# Editing a minibinder against a Photobacterium Lcl C-terminal domain-containing protein

Target, the Photobacterium Lcl C-terminal domain-containing protein: MNKILTAALLVVSACSSHVQAGTEAQICIQAPRTAPDGRFEVSKNGTVKDLKTDLTWMRCLVGMKWDGTSCINDPLLQTWQPALQTVKNINTNTKHYLYQFGGVTEWRLPNIKELQSIHESSCYQPAINEYAFPNIGKDIYSNASTVWSSTPAHWSKDLFVFGIGDGSVGRRDGSSAWAEYSMLLVANQ

Starting binder: SLIEVIKEFFKKYGPFFIIYLKNLYNYFTGDGYDPEILKEDIKEYMEDIEIMAKEFIKNVKKVL

This is the structural model for those sequences.
């Protein structure tokens, strides 16, 4: 291979490595933070307590792995009914990798108000606090950066969803076989 | 140039305006936010728009 072709391959390889989810910088305006670092009590066990709401969150999306400092691997994307089954399985199946995660005995899907409560309105990519929730919501165009809520939309089969990447609220058909999104779980403890 | 100031502004801040519109659309299409959450959202949007507008005006003045 000549030097030009070798250089081109190295450049493409480096660019491919840098285009991974989680490598893009969060984009913020210089405004007071709505979800500042001091609001969150992080744990090395992969949970975080939001001191404003007293809610405990998983720091990673379901399907990802907590490695002691960050979230790795890909999230599990599911339609609505499978997502409910996954949460039930997490709470009841002693062999599930998230069973009693962080010492919490009952994980659940957040309602839309709980999701909106962790929105950092000054930022996107992600639109949530990166100290509390490392390496999630970085690809704002991916379904992986949209999470299910437990809140049904009025007068429809839709459920509210929240964009952890961009902070948007949307509605998605809960009976669709195609609408697959991530899960960010919460507990009252 | 003025054109570059405009382009840089919307490249950096355009996504925020899209987010604001998406959330207002959800309000007006009948599922409505909790009134207190909507009030808080509108207040935050206006404050952030003011900050972004001040930055834009400052950058425009630099090229005029």
């Amino acid at each position: 291979m000549n030097k030009i072709l070798t250089a081109a391959l190295l450049v493409v390889s480096a660019c491919s490595s840098h285009v991974q989810a989680g490598t893009e910088a969060q984009i913020c305006i210089q405004a007071p933070r709505t979800a500042p670092d001091g609001r969150f009590e992080v744990s090395k066990n992969g949970t975080v307590k939001d001191l404003k709401t007293d809610l405990t969150w998983m720091r990673c999306l379901v399907g990802m792995k907590w490695d002691g400092t960050s979230c790795i691997n890909d999230p599990l994307l599911q339609t609505w009914q499978p997502a409910l089954q996954t949460v039930k399985n997490i709470n009841t199946n002693t062999k599930h990798y998230l069973y009693q995660f962080g010492g919490v005995t009952e994980w659940r899907l957040p309602n839309i108000k709980e999701l909106q409560s962790i929105h950092e309105s000054s930022c996107y990519q992600p639109a949530i606090n990166e100290y509390a929730f490392p390496n999630i919501g970085k690809d704002i165009y991916s379904n992986a950066s949209t999470v299910w809520s437990s809140t049904p939309a009025h007068w429809s089969k839709d459920l509210f969803v929240f964009g952890i990447g961009d902070g948007s609220v949307g509605r998605r058909d809960g009976s669709s076989a195609w609408a697959e999104y991530s899960m960010l779980l919460v507990a009252n403890q | 140039s003025l054109i570059e100031v405009i382009k840089e502004f919307f490249k950096k801040y355009g996504p925020f305006f899209i987010i604001y519109l998406k959330n207002l659309y959800n309000y007006f299409t009948g599922d409505g936010y909790d009134p207190e959450i909507l009030k808080e959202d509108i207040k935050e949007y206006m404050e952030d728009i003011e900050i972004m507008a001040k930055e834009f005006i400052k950058n425009v003045k630099k090229v005029l």

All structures and outcomes were computed rather than measured, and they may be mistaken.

## Candidate 1

The E44N+D48N variant was set against the starting baseline, and its predicted binding was superior. Both edits swapped an acid for an amide on binder helix 2. N48 still lay against target I29 and added a hydrogen bond to the backbone of target S121. N44, like E44, only grazed target T34 and S121. An amide can donate a hydrogen bond where a carboxylate cannot, which may explain the gain, though neither edit was tested alone. This became the baseline.

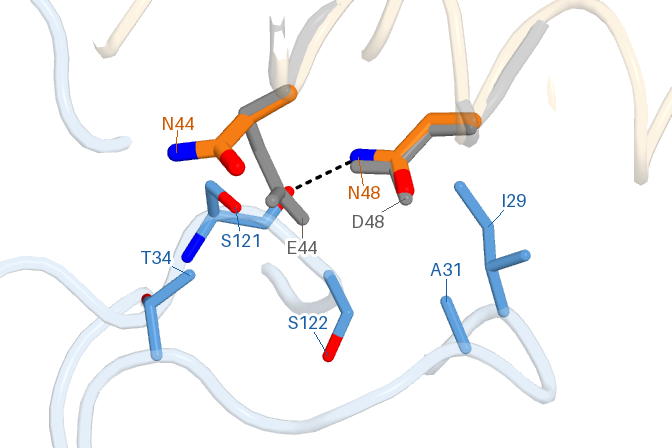
D48N and E44N near target I29, A31, T34, S121 and S122, with old side chains in gray (overlaid on the new pose), new ones in orange and target residues in blue. The close-ups each come from a single predicted structure, whose polar contacts are dashed; some don't hold up in repeat predictions, and the text doesn't count them.

## Candidate 2

P15F+I37V was predicted to leave the binder about as able to bind as the baseline. On helix 1, F15 kept proline's contact with target Y124 and also reached target I140. On helix 2, the shorter V37 held target Q116 but lost target K113. The changes may have cancelled out, or each may have mattered little. Neither was kept.

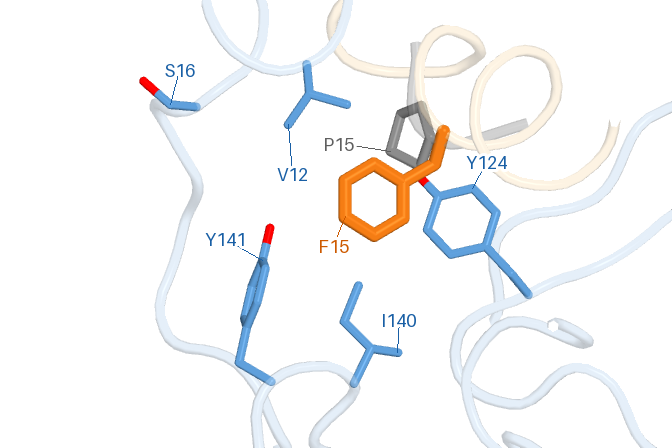
P15F beside target V12, S16, Y124, I140 and Y141.

## Candidate 3

The binder bearing F10Y+F16V+I51M was modelled to engage the target less tightly than the baseline. F16, on helix 1, had nestled among target loop residues I29, S122, C123 and Y124, of which valine reached only I29 and Y124. Y10 traded target V11 and V12 for C15, and M51 kept target A31 but lost Q30. The binder shifted, and its Y20 hydrogen-bonded to the target S121 backbone. Removing the ring at 16 plausibly left that patch underfilled, although three edits shared the result. The baseline stood.

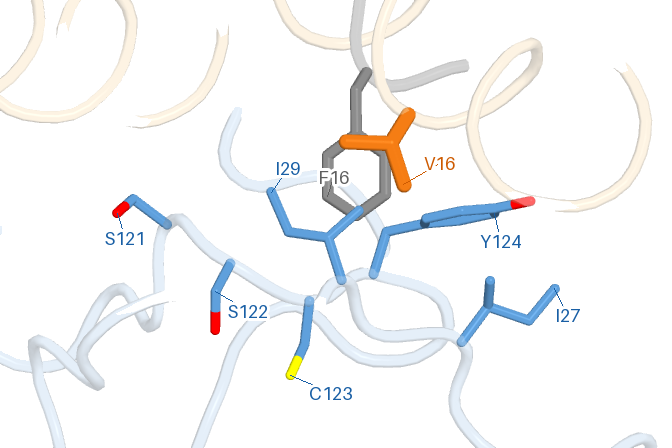
F16V among target I27, I29, S121, S122, C123 and Y124.

## Candidate 4

For F10L+F16I+Y27K, the direction of predicted binding was downward. All three edits lay on helix 1. I16 touched only target Y124, L10 lost target V11 and V12, and K27 exchanged a hydrogen bond to target Q116 for contact with target V169. The binder again moved and formed the same bond through Y20. This second loss suggested that branched aliphatic side chains replace F16 poorly, but both candidates had also altered F10. The edits were dropped.

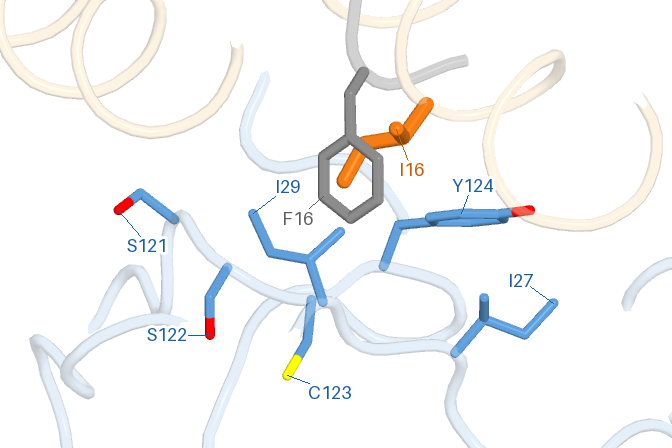
F16I among target I27, I29, S121, S122, C123 and Y124.

## Candidate 5

Variant N23T gave a predicted affinity gain. N23, on helix 1, had hydrogen-bonded to the target strand backbone at G167 and V169 and rested on target S168, whereas T23 made no lasting contact. The binder repositioned, bringing its Y45 onto target H119 and taking its D31 off target H154. The lost bonds did not explain the gain, but releasing them may have allowed a better overall fit. N23T joined the baseline.

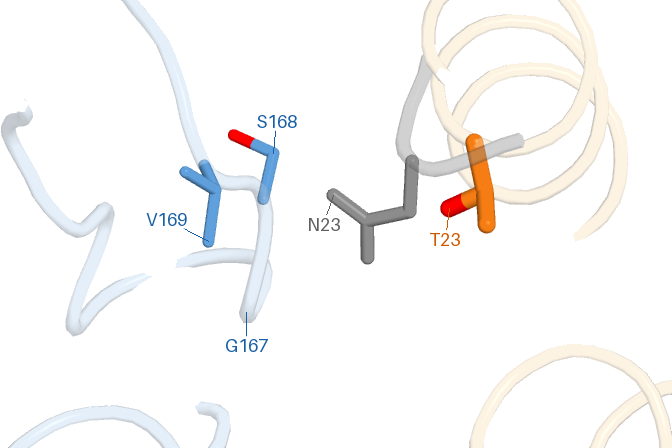
N23T opposite target G167, S168 and V169.

## Candidate 6

Under P15M+K22R, interaction with the target was predicted to be disfavoured. M15 added target I140 to the contact with target Y124, and R22, also on helix 1, preserved the salt bridge to target D166. However, the binder shifted, parting its K12 backbone from target Y124, its Y45 from target H119 and its I51 from target Q30. These remote losses may have outweighed the added packing. The baseline was unchanged.

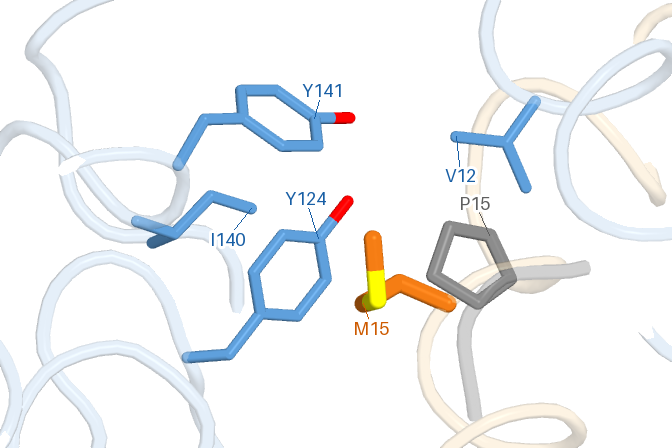
P15M near target V12, Y124, I140 and Y141, with the old binder overlaid on the new pose.

## Candidate 7

Set against the baseline, P15M+Y33E+L38Y was superior in computed binding. M15 reached target I140 and Y141 as well as Y124. In the binder's loop, position 33 moved from target Q116 and V169 to target H154 and F160. On helix 2, Y38 leaned on target V169, where leucine had made no stable contact.

The pose changed too. Binder F16 gained target C28, and binder I37 gained target F160 and a backbone hydrogen bond to target Q116, while binder D34 and I37 stopped packing against target K113. Fuller coverage of the target's hydrophobic strand residues was a plausible benefit. All three edits were carried forward.

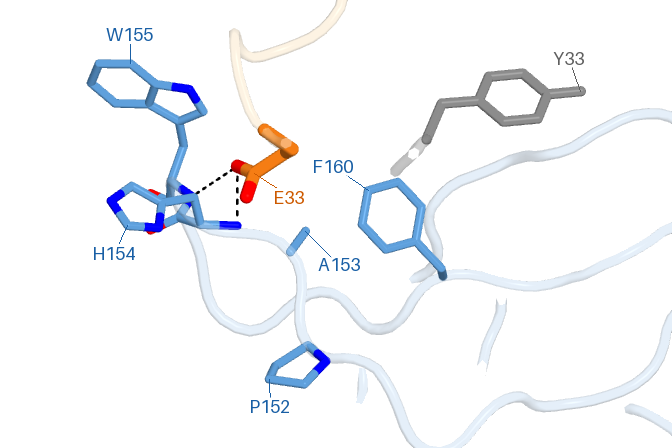
Y33E near target P152, A153, H154, W155 and F160, with the old binder overlaid on the new pose.

## Candidate 8

E36D was expected to leave the binder about as able to bind as before. Neither acid at this helix 2 position made steady contact with the target. The binder's N26 backbone and Y38 gained hydrogen bonds to target R171, without evident benefit. The baseline stayed.

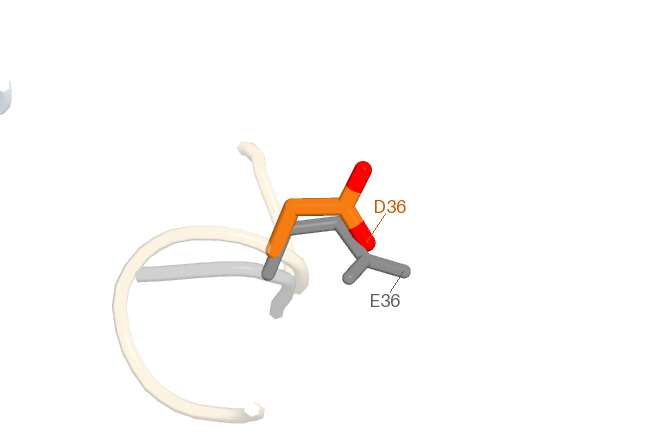
E36D, with no target residue close enough to draw.

## Candidate 9

The binder bearing F17P+N44D was predicted to engage the target far less tightly than the baseline. Position 17 had no stable target contact before or after. D44 stayed against target S121 and added a hydrogen bond to it, and the binder's M15 backbone gained one to target Y124, so the contacts did not explain the loss. Proline lacks a backbone NH and may have disrupted helix 1, though a cost from the new charge at 44 could not be excluded. Both edits were discarded.

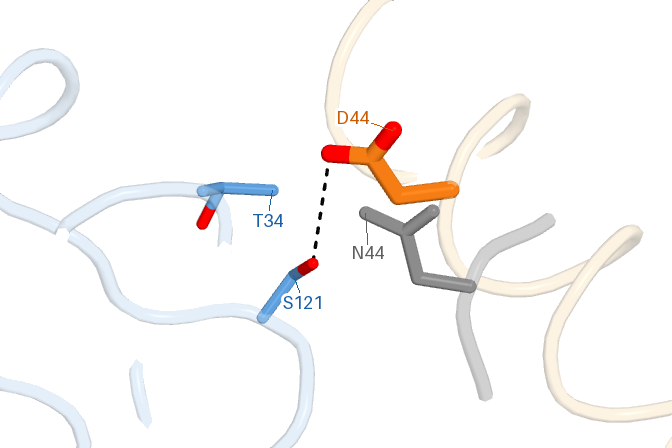
N44D beside target T34 and S121.

## Candidate 10

With L21D+D31E, predicted binding moved downward. In the binder's loop, D31 had formed a salt bridge with target R171, which the longer E31 merely brushed. Position 21 had no lasting target contact either way, but aspartate favors helices less than leucine and may have unsettled helix 1. Neighbouring K22 also lost its hydrogen bond to target S168. Either edit could have been responsible, and neither was kept.

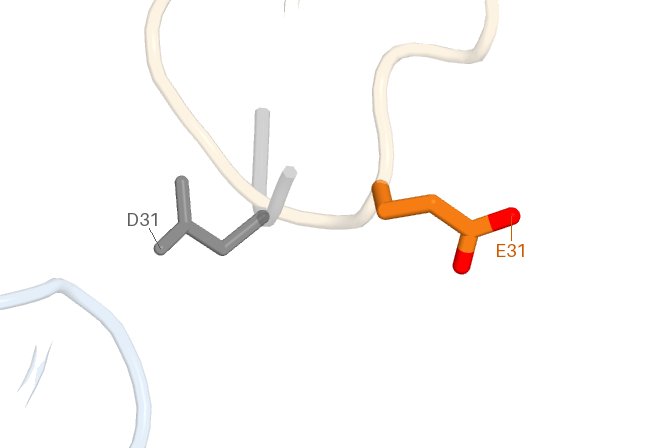
D31E, with the old binder overlaid on the new pose and no target residue close enough to draw.

## Candidate 11

Variant E36D+E55D yielded a gain in predicted affinity. Both edits shortened acids on helix 2. D36 now just skimmed target K113, and position 55 still made no steady contact. Elsewhere, binder T29 gained a hydrogen bond to target R171, and binder M15 lost target Y141. Since E36D alone had tied, the gain pointed to E55D or the combination, for reasons the contacts left unclear. The pair entered the baseline.

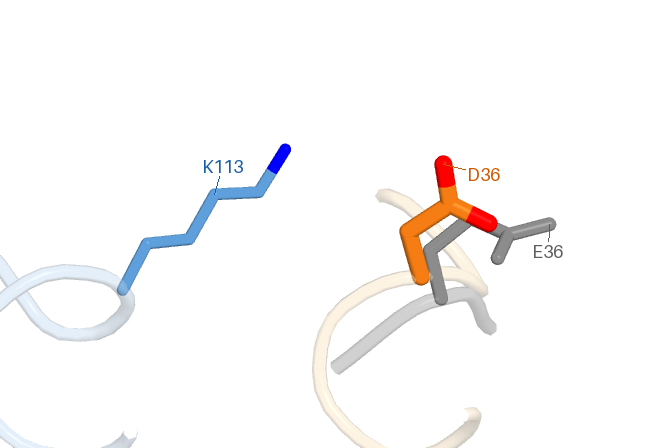
E36D beside target K113.

## Candidate 12

Under K22S+Y45Q, the modelled interaction was strongly disfavoured. K22 had formed a salt bridge with target D166 while touching and hydrogen-bonding to target S168. Short, neutral serine did none of this. On helix 2, Y45 had rested against target H119, which glutamine scarcely reached. Losing a charge pair and a ring contact together probably explained the large drop, though their shares were unresolved. The baseline held.

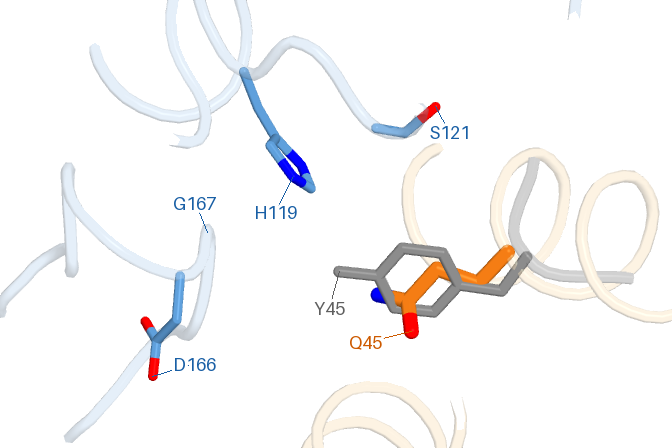
Y45Q near target H119, S121, D166 and G167.

## Candidate 13

I18L was compared with the baseline, and its predicted binding was indistinguishable. The pose shifted, but neither isomer at this helix 1 position stayed in contact with the target, consistent with a tolerated hydrophobic swap. I18 was retained.

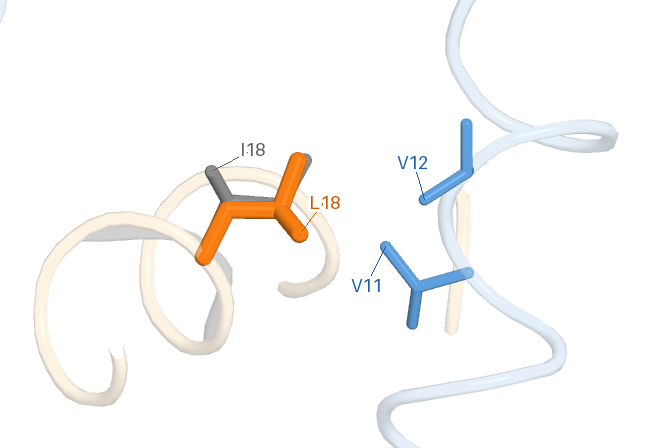
I18L near target V11 and V12, with the old binder overlaid on the new pose.

## Candidate 14

I18L+K22R was computed to leave binding much as it was. L18 again made no lasting contact. R22 kept the salt bridge to target D166 and the packing against target S168 but not the hydrogen bond, and binder T29 lost its bond to target R171. The positive charge thus seemed more important than those bonds, although arginine had accompanied a loss in candidate 6, with a different baseline and partner edit. Neither edit was adopted.

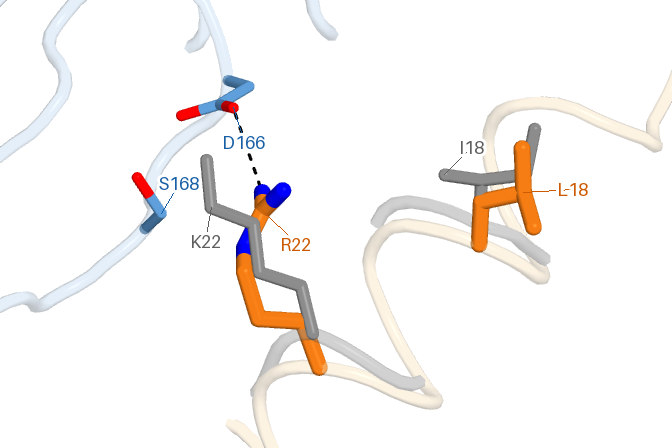
K22R and I18L, with target D166 and S168.

## Candidate 15

The binder bearing M15P+E33Y was predicted to engage the target about as tightly as the baseline. P15 touched target Y124 as methionine had, Y33 gave up target F160, and binder T29 lost its bond to target R171. Undoing two of candidate 7's edits at no clear cost suggested that the third, L38Y, had mattered most, though it was never tested alone. The baseline remained.

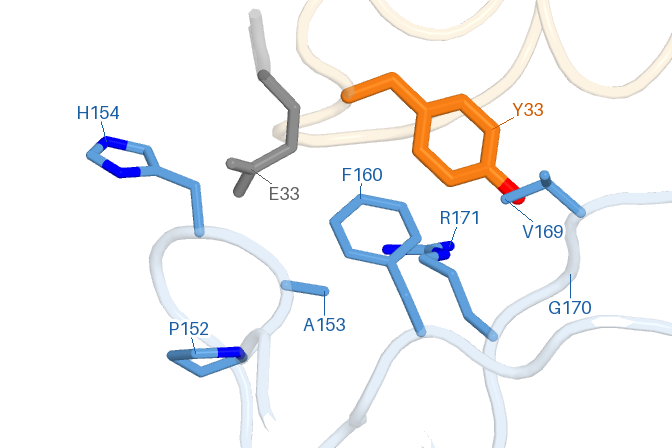
E33Y near target P152, A153, H154, F160, V169, G170 and R171.

## The resulting design

Candidate 11 was the best overall, with far better predicted binding than the start and a confidently modelled interface. It carried P15M+N23T+Y33E+E36D+L38Y+E44N+D48N+E55D.

Final sequence: SLIEVIKEFFKKYGMFFIIYLKTLYNYFTGDGEDPDIYKEDIKNYMENIEIMAKDFIKNVKKVL

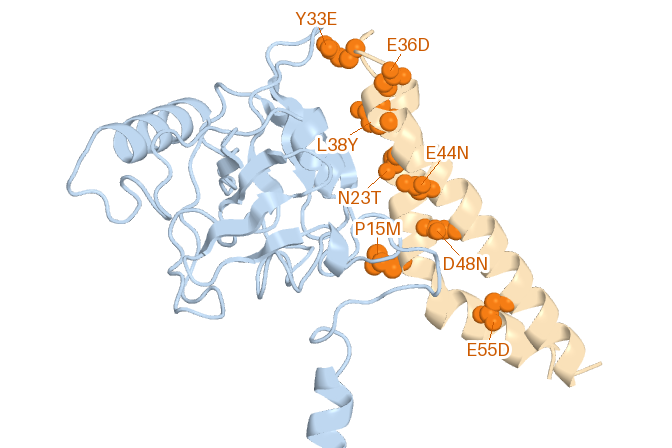
The whole final complex, with the target in pale blue, the binder in pale orange and side chains that differ from the start as orange spheres.

## What this target wants

On binder helix 1, the predictions favored an aromatic F16 against the target loops around I29 and Y124, and a long positive side chain at 22 facing target D166. At binder position 23, threonine was preferred to asparagine despite the lost hydrogen bonds. Positions 15 and 18 were fairly tolerant, as was loop position 33.

On helix 2, they favored hydrophobic I37 and aromatic Y38 over the patch formed by target F160 and V169, a ring at 45 against target H119, and neutral amides at 44 and 48 beside target S121. Aspartates at 36 and 55 were favored together, despite little direct contact.

The predictions argued against shrinking binder F16, stripping K22 and Y45 together, putting proline at 17 or aspartate at 21, and lengthening D31. Each warning came from combined edits, so the cost of any single change remained an inference.